# Designing a nanobody against a bacterial YybH family protein

The target is a bacterial YybH family protein: MPANEPEQLHRLFEQAFNAGDLEALMELYEPDAALIPQPGVTVEGSDGIREALRWFLDRRGQISLDTTLSLRVGDLAYLSNRWTLTGGTMPDGSPAALGATTAEVARRQDDGSWLYVIDNAWGDQATA

The starting nanobody (VHH), numbered sequentially along its chain: EVQLVESGGGLVQAGGSLRLSCVASGITSLSYSMAWYRQPPGNERDWVATIAGGQTYYADSVKGRFTVSRDNAKNTLYLQMNSLEPEDTATYYCWDFVRQIWGQGTLVTVSS

The predicted pose of the binder on its target:
């Protein structure tokens, strides 16, 4: 299902992530979008985003996204959610228990649907 | 600059207790997920405990003996270690999962 409002991206992301559906996740991003999968690291484009999302899916956890902000100006939206990832495993075998508040930009497409252009998964985490 | 500084380590007899602290500076709040790891002499760093939001998790080797907690007002992570055994001897590090930074470590030596 496409996102008909910008904040629906959060629910679609949660559903696709918890289903382990990487292709559905990739459909939520513009081909040239940017993702910050950890503080201080930016990946751009479909290959980089796919690799980063695969890492998160490999934790085998469950994610919860709670929208905290949806501000639309024309064809752009600034979004934020509080996410948590729990129930999975970090590569060293410890429990995966991660979370942050995001800072995201979405853009309305010609068909009226919304896609991520910028997804900063760590928007409330200053690195320096 | 964000820094994590551990303290509270030292020499203790088997069966004893210690409380470790990890103070974060350069930030307004601790990250959602904070952890304790330990590195026994000559070995790799092992996970000990994680606190994430209101939930705590423990390695099997310390469950029931160690308690992780946090005081967000003081930007401080704690590890209460009870019933210490010689195999608990290690340098203990706090870890910030979000910022991906380690503390400097505090040595705990448990003598028999």
């Amino acid at each position: 299902m496409p996102a008909n409002e910008p904040e629906q991206l959060h629910r679609l992301f949660e559903q696709a992530f918890n289903a382990g559906d990487l292709e559905a996740l990739m459909e939520l991003y513009e081909p040239d979008a940017a993702l910050i999968p950890q503080p201080g690291v930016t990946v751009e484009g479909s290959d980089g985003i796919r690799e980063a999302l695969r890492w998160f899916l490999d934790r085998r956890g469950q994610i919860s996204l709670d929208t905290t902000l949806s501000l639309r100006v024309g064809d752009l939206a600034y979004l934020s959610n509080r996410w948590t990832l729990t129930g999975g495993t970090m590569p060293d075998g410890s429990p995966a228990a991660l979370g942050a508040t995001t800072a995201e930009v979405a853009r309305r497409q010609d068909d009226g649907s919304w896609l991520y252009v910028i997804d900063n998964a760590w928007g409330d985490q200053a690195t320096a | 600059e964000v820094q994590l500084v551990e303290s509270g380590g030292g020499l203790v007899q088997a069966g004893g207790s210690l409380r470790l602290s990890c103070v974060a500076s350069g930030i307004t709040s601790l990250s959602y997920s904070m952890a304790w790891y330990r590195q026994p002499p000559g070995n790799e760093r092992d996970w000990v405990a994680t606190i994430a939001g209101g939930q705590t998790y423990y390695a099997d080797s310390v469950k029931g003996r160690f308690t992780v907690s946090r005081d967000n007002a003081k930007n401080t992570l704690y590890l209460q270690m009870n019933s210490l055994e010689p195999e608990d001897t290690a340098t203990y590090y706090c870890w910030d999962f979000v910022r991906q930074i380690w503390g400097q470590g505090t040595l705990v030596t448990v003598s028999s």

All structures and binding outcomes here are computer predictions, not measurements.

## Trial 1: Ser33→Trp

Ser33, in the binder's CDR1, hydrogen-bonds to the backbone of target Ala97. With Ser33→Trp in place, binding is predicted to be far weaker than for the running best, which at this point is the starting design. The variant has no reliable docking position, so there are no new contacts to read. Tryptophan removes the hydroxyl and probably needs more room than exists so close to the target's backbone.

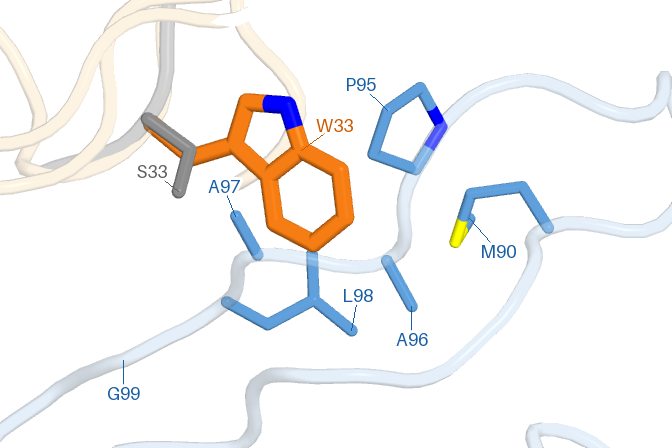
Ser33→Trp laid onto the earlier design's pose near target Pro95, Ala97 and Leu98, with the old side chain gray, the new one orange and target residues blue. Dashes in these pictures mark polar contacts in a single prediction; some don't hold up in repeat predictions, and the text doesn't count them.

## Trial 2: Tyr57→Asp

Binder Tyr57, in CDR2, rests against target Pro95 and Ala97. The Tyr57→Asp variant, modelled in complex with the target, appears to be a much weaker binder, and its placement is uncertain. Aromatic rings stack well on proline, whereas a short, charged aspartate likely covers little of this nonpolar patch.

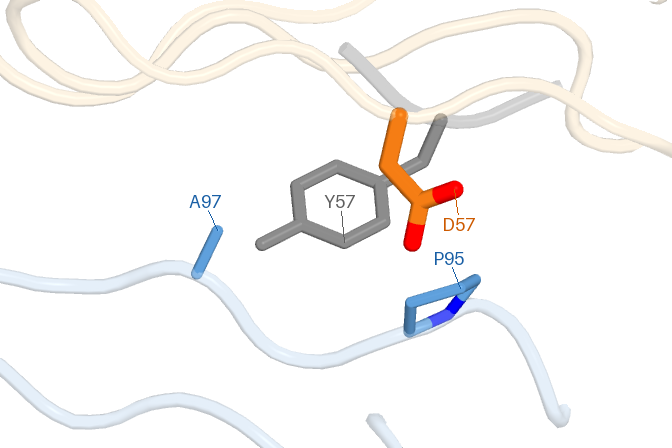
Tyr57→Asp beside target Pro95 and Ala97.

## Trial 3: Arg99→Lys

Arg99, in the binder's CDR3, hydrogen-bonds to the backbone of target Ala126. If Arg99→Lys goes ahead, the running best is expected to remain the better binder. No dependable complex emerges. Lysine keeps the positive charge, so charge alone seems insufficient, and arginine's broad, flat end group may be what is missed.

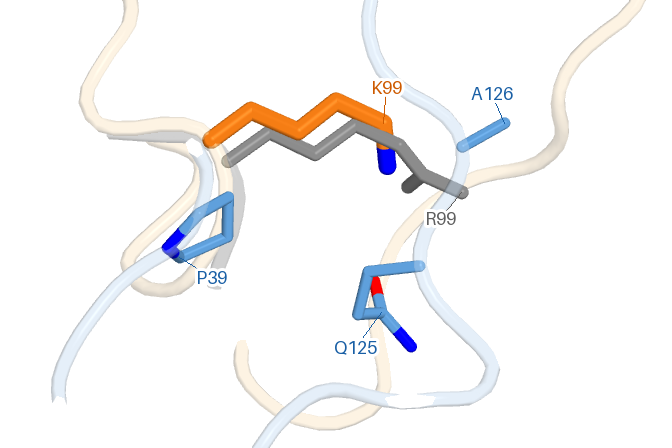
Arg99→Lys with target Pro39, Gln125 and Ala126.

## Trial 4: Tyr32→Phe

Binder Tyr32, in CDR1, lies over Leu98 and Gly99 on a target strand. With Tyr32→Phe in place, predicted binding is weaker than for the running best, and the binding mode is unresolved. Only the hydroxyl is removed, so it apparently contributes something, though the contacts show no hydrogen bond that would explain why.

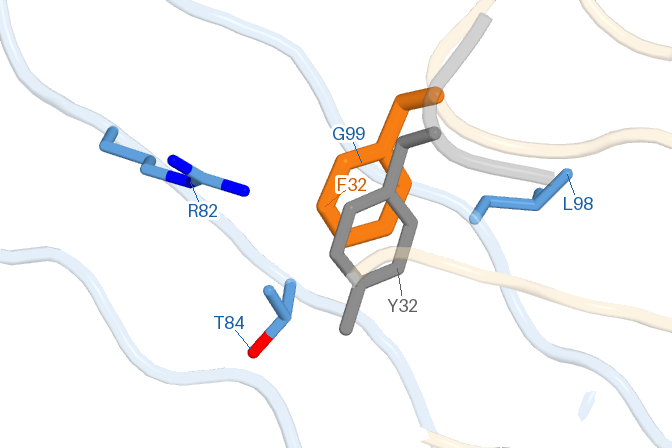
Tyr32→Phe among target Arg82, Thr84, Leu98 and Gly99.

## Trial 5: Val98→Asp

Binder Val98, in CDR3, touches target Pro39, Trp122 and Gln125. Modelled with the target, the Val98→Asp variant seems a weaker binder and finds no convincing position. Tucking a carboxylate against proline and tryptophan probably strips away its water without offering a compensating charge.

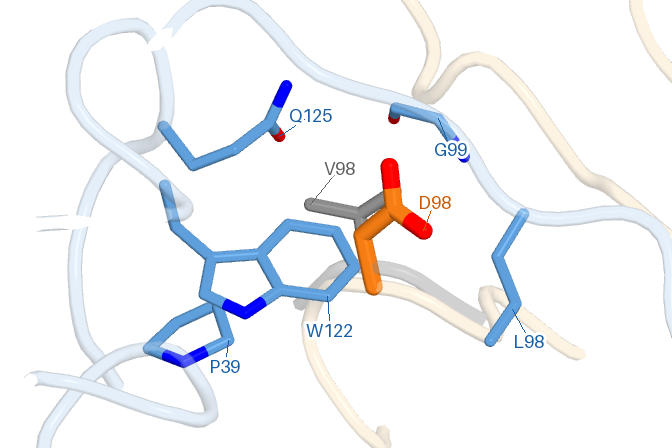
Val98→Asp near target Pro39, Trp122 and Gln125.

## Trial 6: Ser33→Val

Binder Ser33 still makes its hydrogen bond to the backbone of target Ala97. If Ser33→Val goes ahead, the running best is predicted to be the better binder by a wide margin. The variant cannot be placed with any certainty. Valine is much smaller than tryptophan yet also fares badly, which suggests that the site needs the hydroxyl, a very small side chain, or both.

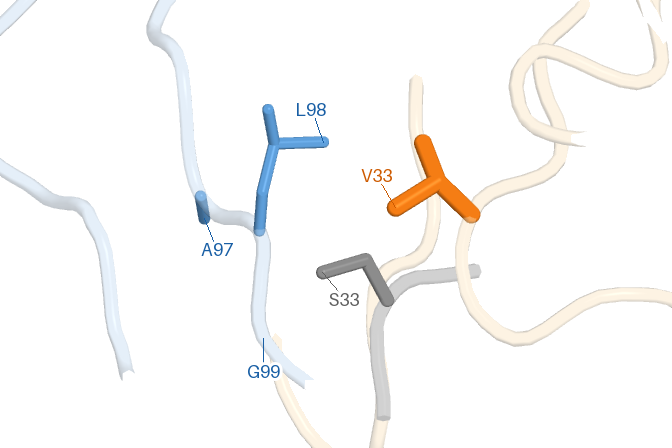
Ser33→Val alongside target Ala97, Leu98 and Gly99.

## Trial 7: Phe97→Tyr

Binder Phe97, in CDR3, sits against target Met90 and Leu98. With Phe97→Tyr in place, binding is predicted to be stronger than for the running best, and the replacement is carried forward.

Tyr97 keeps the contact with target Met90, gives up the one with Leu98, and hydrogen-bonds to target Ser94. Binder framework residue Tyr37 also gains a hydrogen bond to that serine, while binder Val98 loses touch with target Gln125. The likely benefit is that the ring still covers a nonpolar surface while the added hydroxyl reaches a polar partner at its edge.

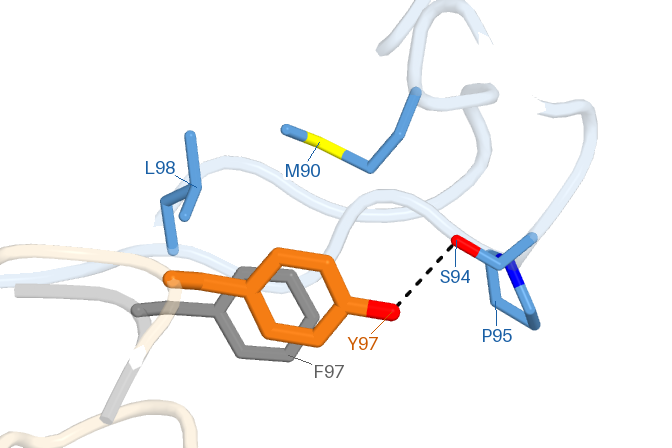
Phe97→Tyr with target Met90, Ser94, Pro95 and Leu98.

## Trial 8: Tyr32→Val

In the new running best, binder Tyr32 touches target Arg82 as well as Leu98 and Gly99. The Tyr32→Val variant is modelled as a far weaker binder, with no trustworthy orientation on the target. Glycine leaves the strand's surface open for a flat ring, and a short, branched valine probably cannot cover it.

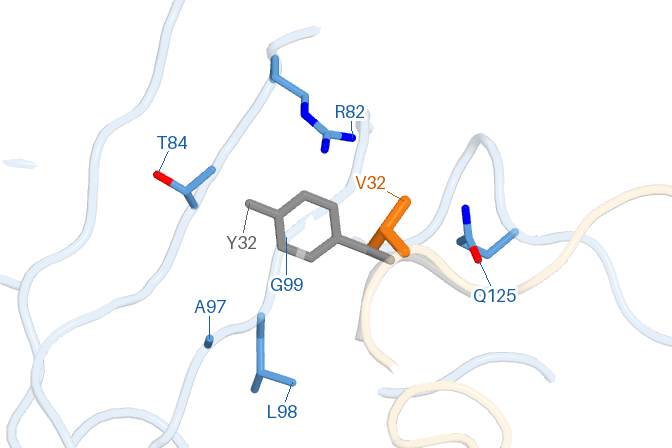
Tyr32→Val laid onto the earlier design's pose, near target Arg82, Leu98 and Gly99.

## Trial 9: Tyr32→Lys

This replacement puts a flexible, charged chain where the binder's ring meets target Arg82, Leu98 and Gly99. If Tyr32→Lys goes ahead, the running best is expected to be much the better binder. The complex is poorly defined. Lysine has length but no flat face, and its charge may also be unwelcome near target Arg82.

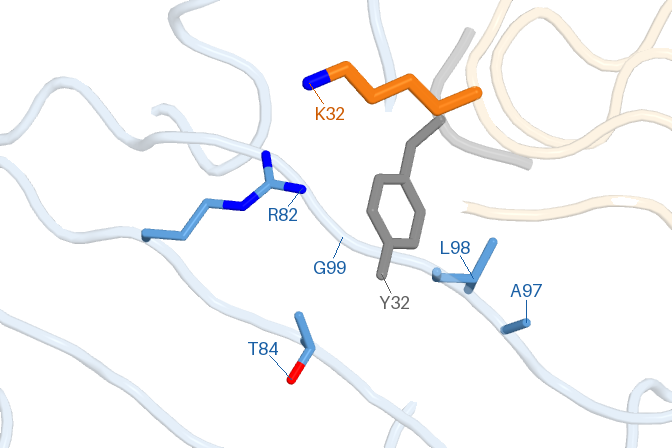
Tyr32→Lys close to target Arg82, Thr84, Leu98 and Gly99.

## Trial 10: Tyr32→Leu

Leucine offers an aliphatic substitute for the binder ring that contacts target Arg82, Leu98 and Gly99. With Tyr32→Leu in place, computed binding is far weaker than for the running best, and the docking is unreliable. Hydrophobicity alone seems inadequate here, perhaps because a branched chain cannot lie flat on the strand.

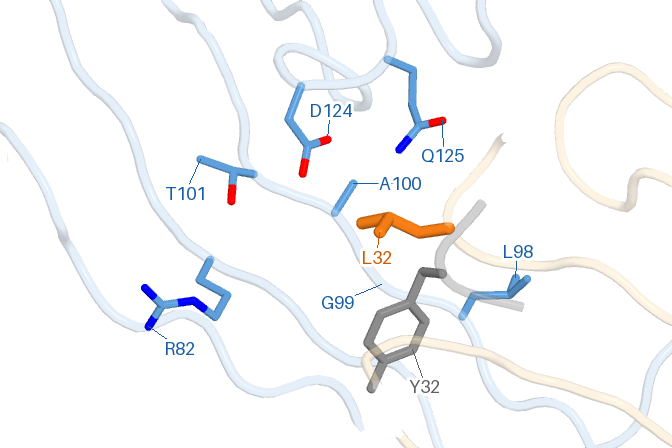
Tyr32→Leu with target Arg82, Leu98, Gly99 and Gln125.

## Trial 11: Tyr32→Asn

Here a small, polar amide takes over from binder Tyr32 next to target Arg82, Leu98 and Gly99. Modelled in complex, the Tyr32→Asn variant looks a much weaker binder and has no settled position. Asparagine can form hydrogen bonds, but it likely has too little reach and nonpolar area to stand in for tyrosine.

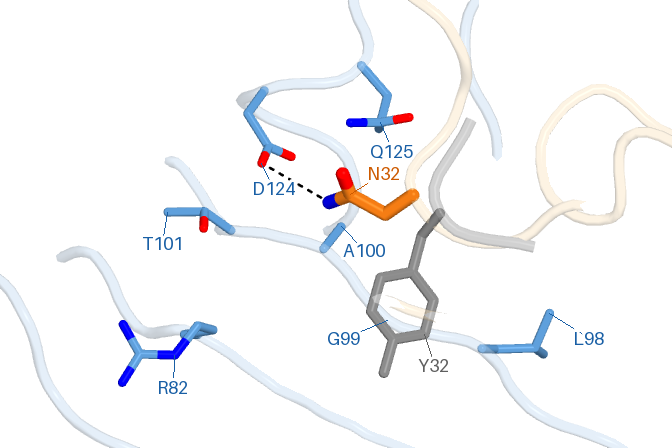
Tyr32→Asn with target Arg82, Leu98, Gly99 and Gln125.

## Trial 12: Arg99→Trp

Binder Arg99 is hydrogen-bonded to the backbone of target Ala126, near the end of the target chain. If Arg99→Trp goes ahead, the running best is predicted to be outperformed as a binder, so this replacement is kept alongside Tyr97.

Trp99 trades that hydrogen bond for contact with target Pro39, Gln125 and Thr127. In CDR1, binder Gly26 gains a backbone-to-backbone hydrogen bond with target Ala128, and binder Thr28 settles against the same residue. Binder Tyr97 also regains contact with target Leu98. Taken with the lysine result, this suggests that a broad, flat side chain matters more than charge, possibly because it helps hold the target's tail against the nanobody.

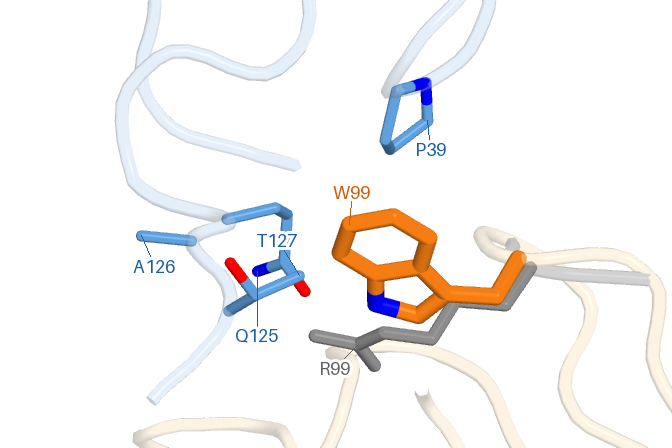
Arg99→Trp among target Pro39, Gln125, Ala126 and Thr127.

## Trial 13: Val98→Leu

In the updated running best, binder Val98 again touches target Gln125 along with Pro39 and Trp122. With Val98→Leu in place, predicted binding is about the same as for the running best, and valine stays.

The nanobody shifts on the target. Leu98 contacts target Trp122, Asp124 and Gln125 and uses its backbone to hydrogen-bond to Gln125, but it leaves Pro39. Binder Gly26 and Thr28 lose their hold on target Ala128, and binder Ser31 loses its hydrogen bond to target Gln125. The larger side chain seems to fit only through a rearrangement that costs about as much as it gains.

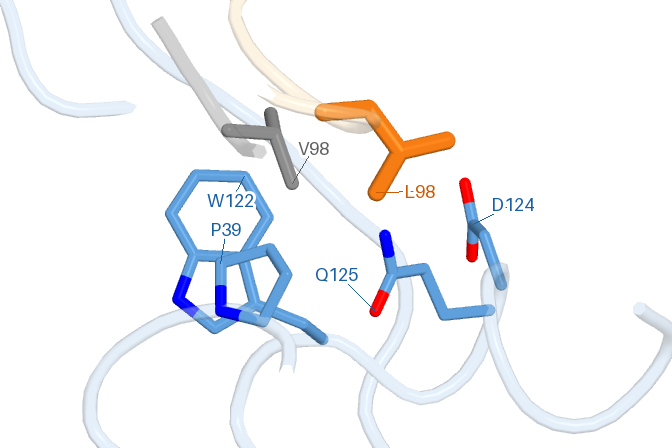
Val98→Leu near target Pro39, Trp122, Asp124 and Gln125.

## Trial 14: Tyr32→His

Binder Tyr32 now reaches target Thr84 in addition to Arg82, Leu98 and Gly99. The modelled Tyr32→His variant appears to be a far weaker binder, and its position on the target is doubtful. Histidine is aromatic, but smaller and more polar. Since phenylalanine was the least damaging substitute, though on an earlier design, the site appears to favor a six-membered ring, ideally with its hydroxyl.

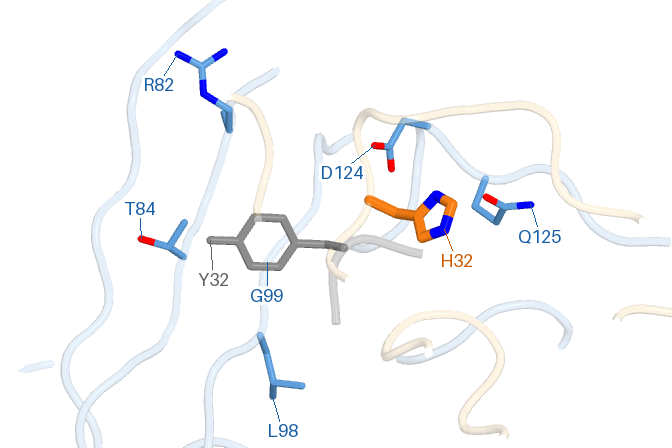
Tyr32→His beside target Arg82, Thr84, Leu98 and Gly99.

## Trial 15: Tyr57→Gln

Binder Tyr57 continues to cover target Pro95 and Ala97. If Tyr57→Gln goes ahead, the running best is expected to remain by far the better binder. No credible complex is found. Glutamine is neutral and longer than aspartate, so the shared problem is probably the missing ring rather than charge alone.

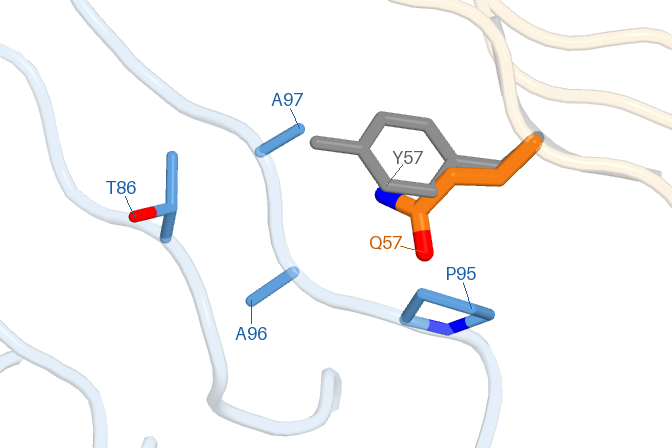
Tyr57→Gln with target Thr86, Pro95, Ala96 and Ala97.

## Trial 16: Tyr57→Asp

The replacement from trial 2 returns on a binder that carries Tyr97 and Trp99, with Tyr57 still against target Pro95 and Ala97. With Tyr57→Asp in place, binding is predicted to be far weaker than for the running best, and the placement is again uncertain. The gains in CDR3 apparently cannot make up for losing this CDR2 contact.

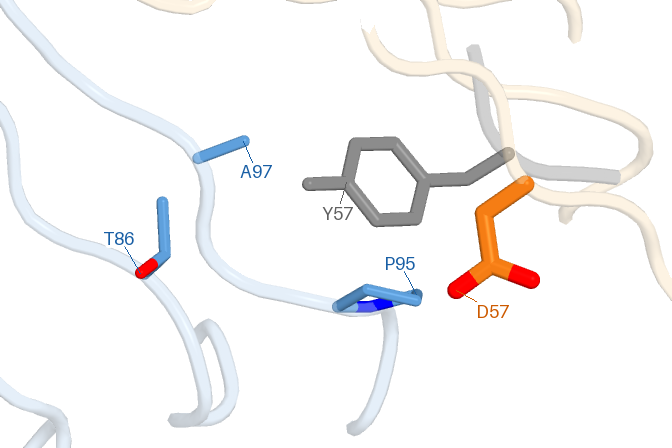
Tyr57→Asp near target Thr86, Pro95 and Ala97.

## Trial 17: Ile27→Leu

Binder Ile27, in CDR1, only grazes target Ala126, Thr127 and Ala128. Modelled with the target, the Ile27→Leu variant seems no different as a binder, and it is not adopted.

Leu27 brushes target Ala126 and Ala128. Binder Ser31 loses its hydrogen bond to target Gln125, and binder Tyr32 its contact with target Thr84, without evident cost. Swapping similar side chains at the rim of the interface probably changes too little to matter.

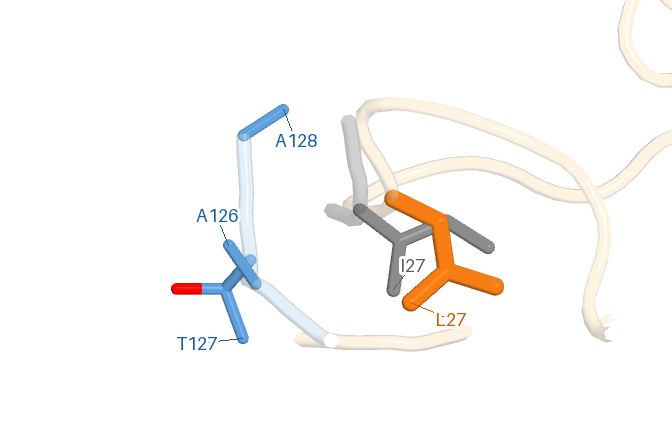
Ile27→Leu next to target Ala126, Thr127 and Ala128.

## Trial 18: Val98→Ala

Binder Val98 is in contact with target Pro39, Trp122 and Gln125. If Val98→Ala goes ahead, the running best is predicted to be outperformed by a large margin, and the variant takes its place.

Ala98 still touches target Pro39 and Trp122, but no longer Gln125. The backbone of neighboring binder Trp99 gains a hydrogen bond to target Gln38, while binder Ser33 loses a contact with target Leu98. A methyl group may be enough to meet the nonpolar residues while letting CDR3 sit closer. A tight space would also account for the shift with leucine, although the contacts only partly explain a gain this large.

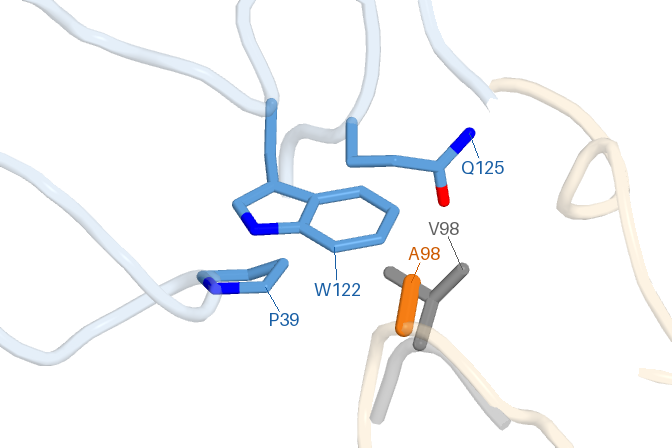
Val98→Ala with target Pro39, Trp122 and Gln125.

## Trial 19: Ala98→Ser

Binder Ala98 nestles against target Pro39 and Trp122. With Ala98→Ser in place, predicted binding is weaker than for the running best, so alanine stays.

Ser98 keeps both contacts and also touches and hydrogen-bonds to target Gln125, while binder Tyr37 gains a packing contact with target Asp92. However, binder Trp99 loses its backbone hydrogen bond to target Gln38 and its contact with target Ala126. As with aspartate, a polar group seems ill suited to this spot, and the new hydrogen bond apparently does not repay the disturbance next door.

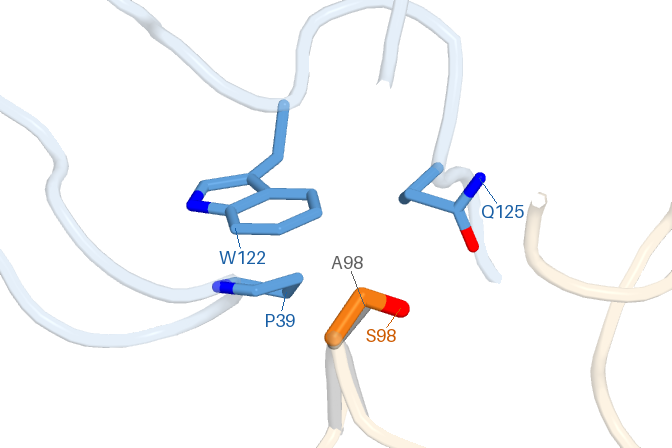
Ala98→Ser with target Pro39, Trp122 and Gln125.

## The final design and what the target favors

The best design overall comes from trial 18 and carries Phe97→Tyr/Val98→Ala/Arg99→Trp. It is predicted to bind far more strongly than the starting nanobody, with a confidently modelled interface.

Its sequence is: EVQLVESGGGLVQAGGSLRLSCVASGITSLSYSMAWYRQPPGNERDWVATIAGGQTYYADSVKGRFTVSRDNAKNTLYLQMNSLEPEDTATYYCWDYAWQIWGQGTLVTVSS

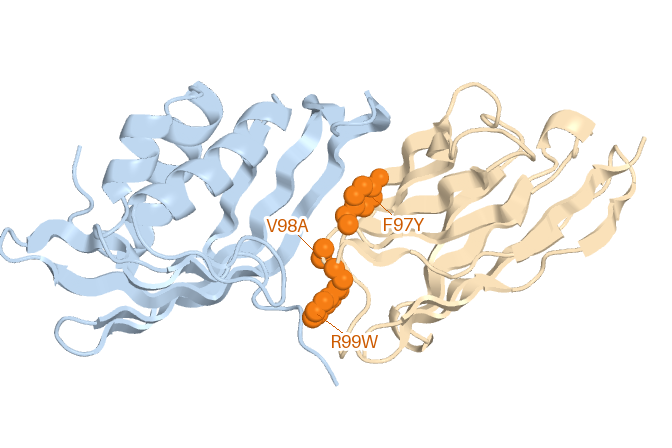
The whole final complex, with the target pale blue, the binder pale orange and the side chains that differ from the start shown as orange spheres.

Along the target stretch from Pro95 to Gly99, the predictions favor the binder's original residues: Tyr32 over target Thr84, Leu98 and Gly99, Ser33 bonded to the backbone of target Ala97, and Tyr57 on target Pro95 and Ala97. Untested binder residues support this area, with Trp47 against target Ser94 and Pro95, Ala52 against target Ala97, and Tyr37 hydrogen-bonded to target Asp92.

In CDR3, the predictions favor a small nonpolar residue between two aromatics. Binder Tyr97 covers target Met90 and Leu98, although its hydrogen bond to target Ser94 is absent from the final model. Binder Ala98 fits against target Pro39 and Trp122. Binder Trp99 spans target Pro39 and Gln125 through Thr127, hydrogen-bonding to Gln125 and, through its backbone, to Gln38. Binder Gly26, Thr28 and Ser31 add hydrogen bonds along the target's tail, while position 27 accepts either isoleucine or leucine.

On the binder, the predictions argue against replacing Tyr32 even conservatively, putting larger nonpolar residues at 33, exchanging Tyr57 for a nonaromatic polar residue, or using lysine at 99. At 98, they favor avoiding both bulk and polarity, even when a polar side chain offers an extra hydrogen bond.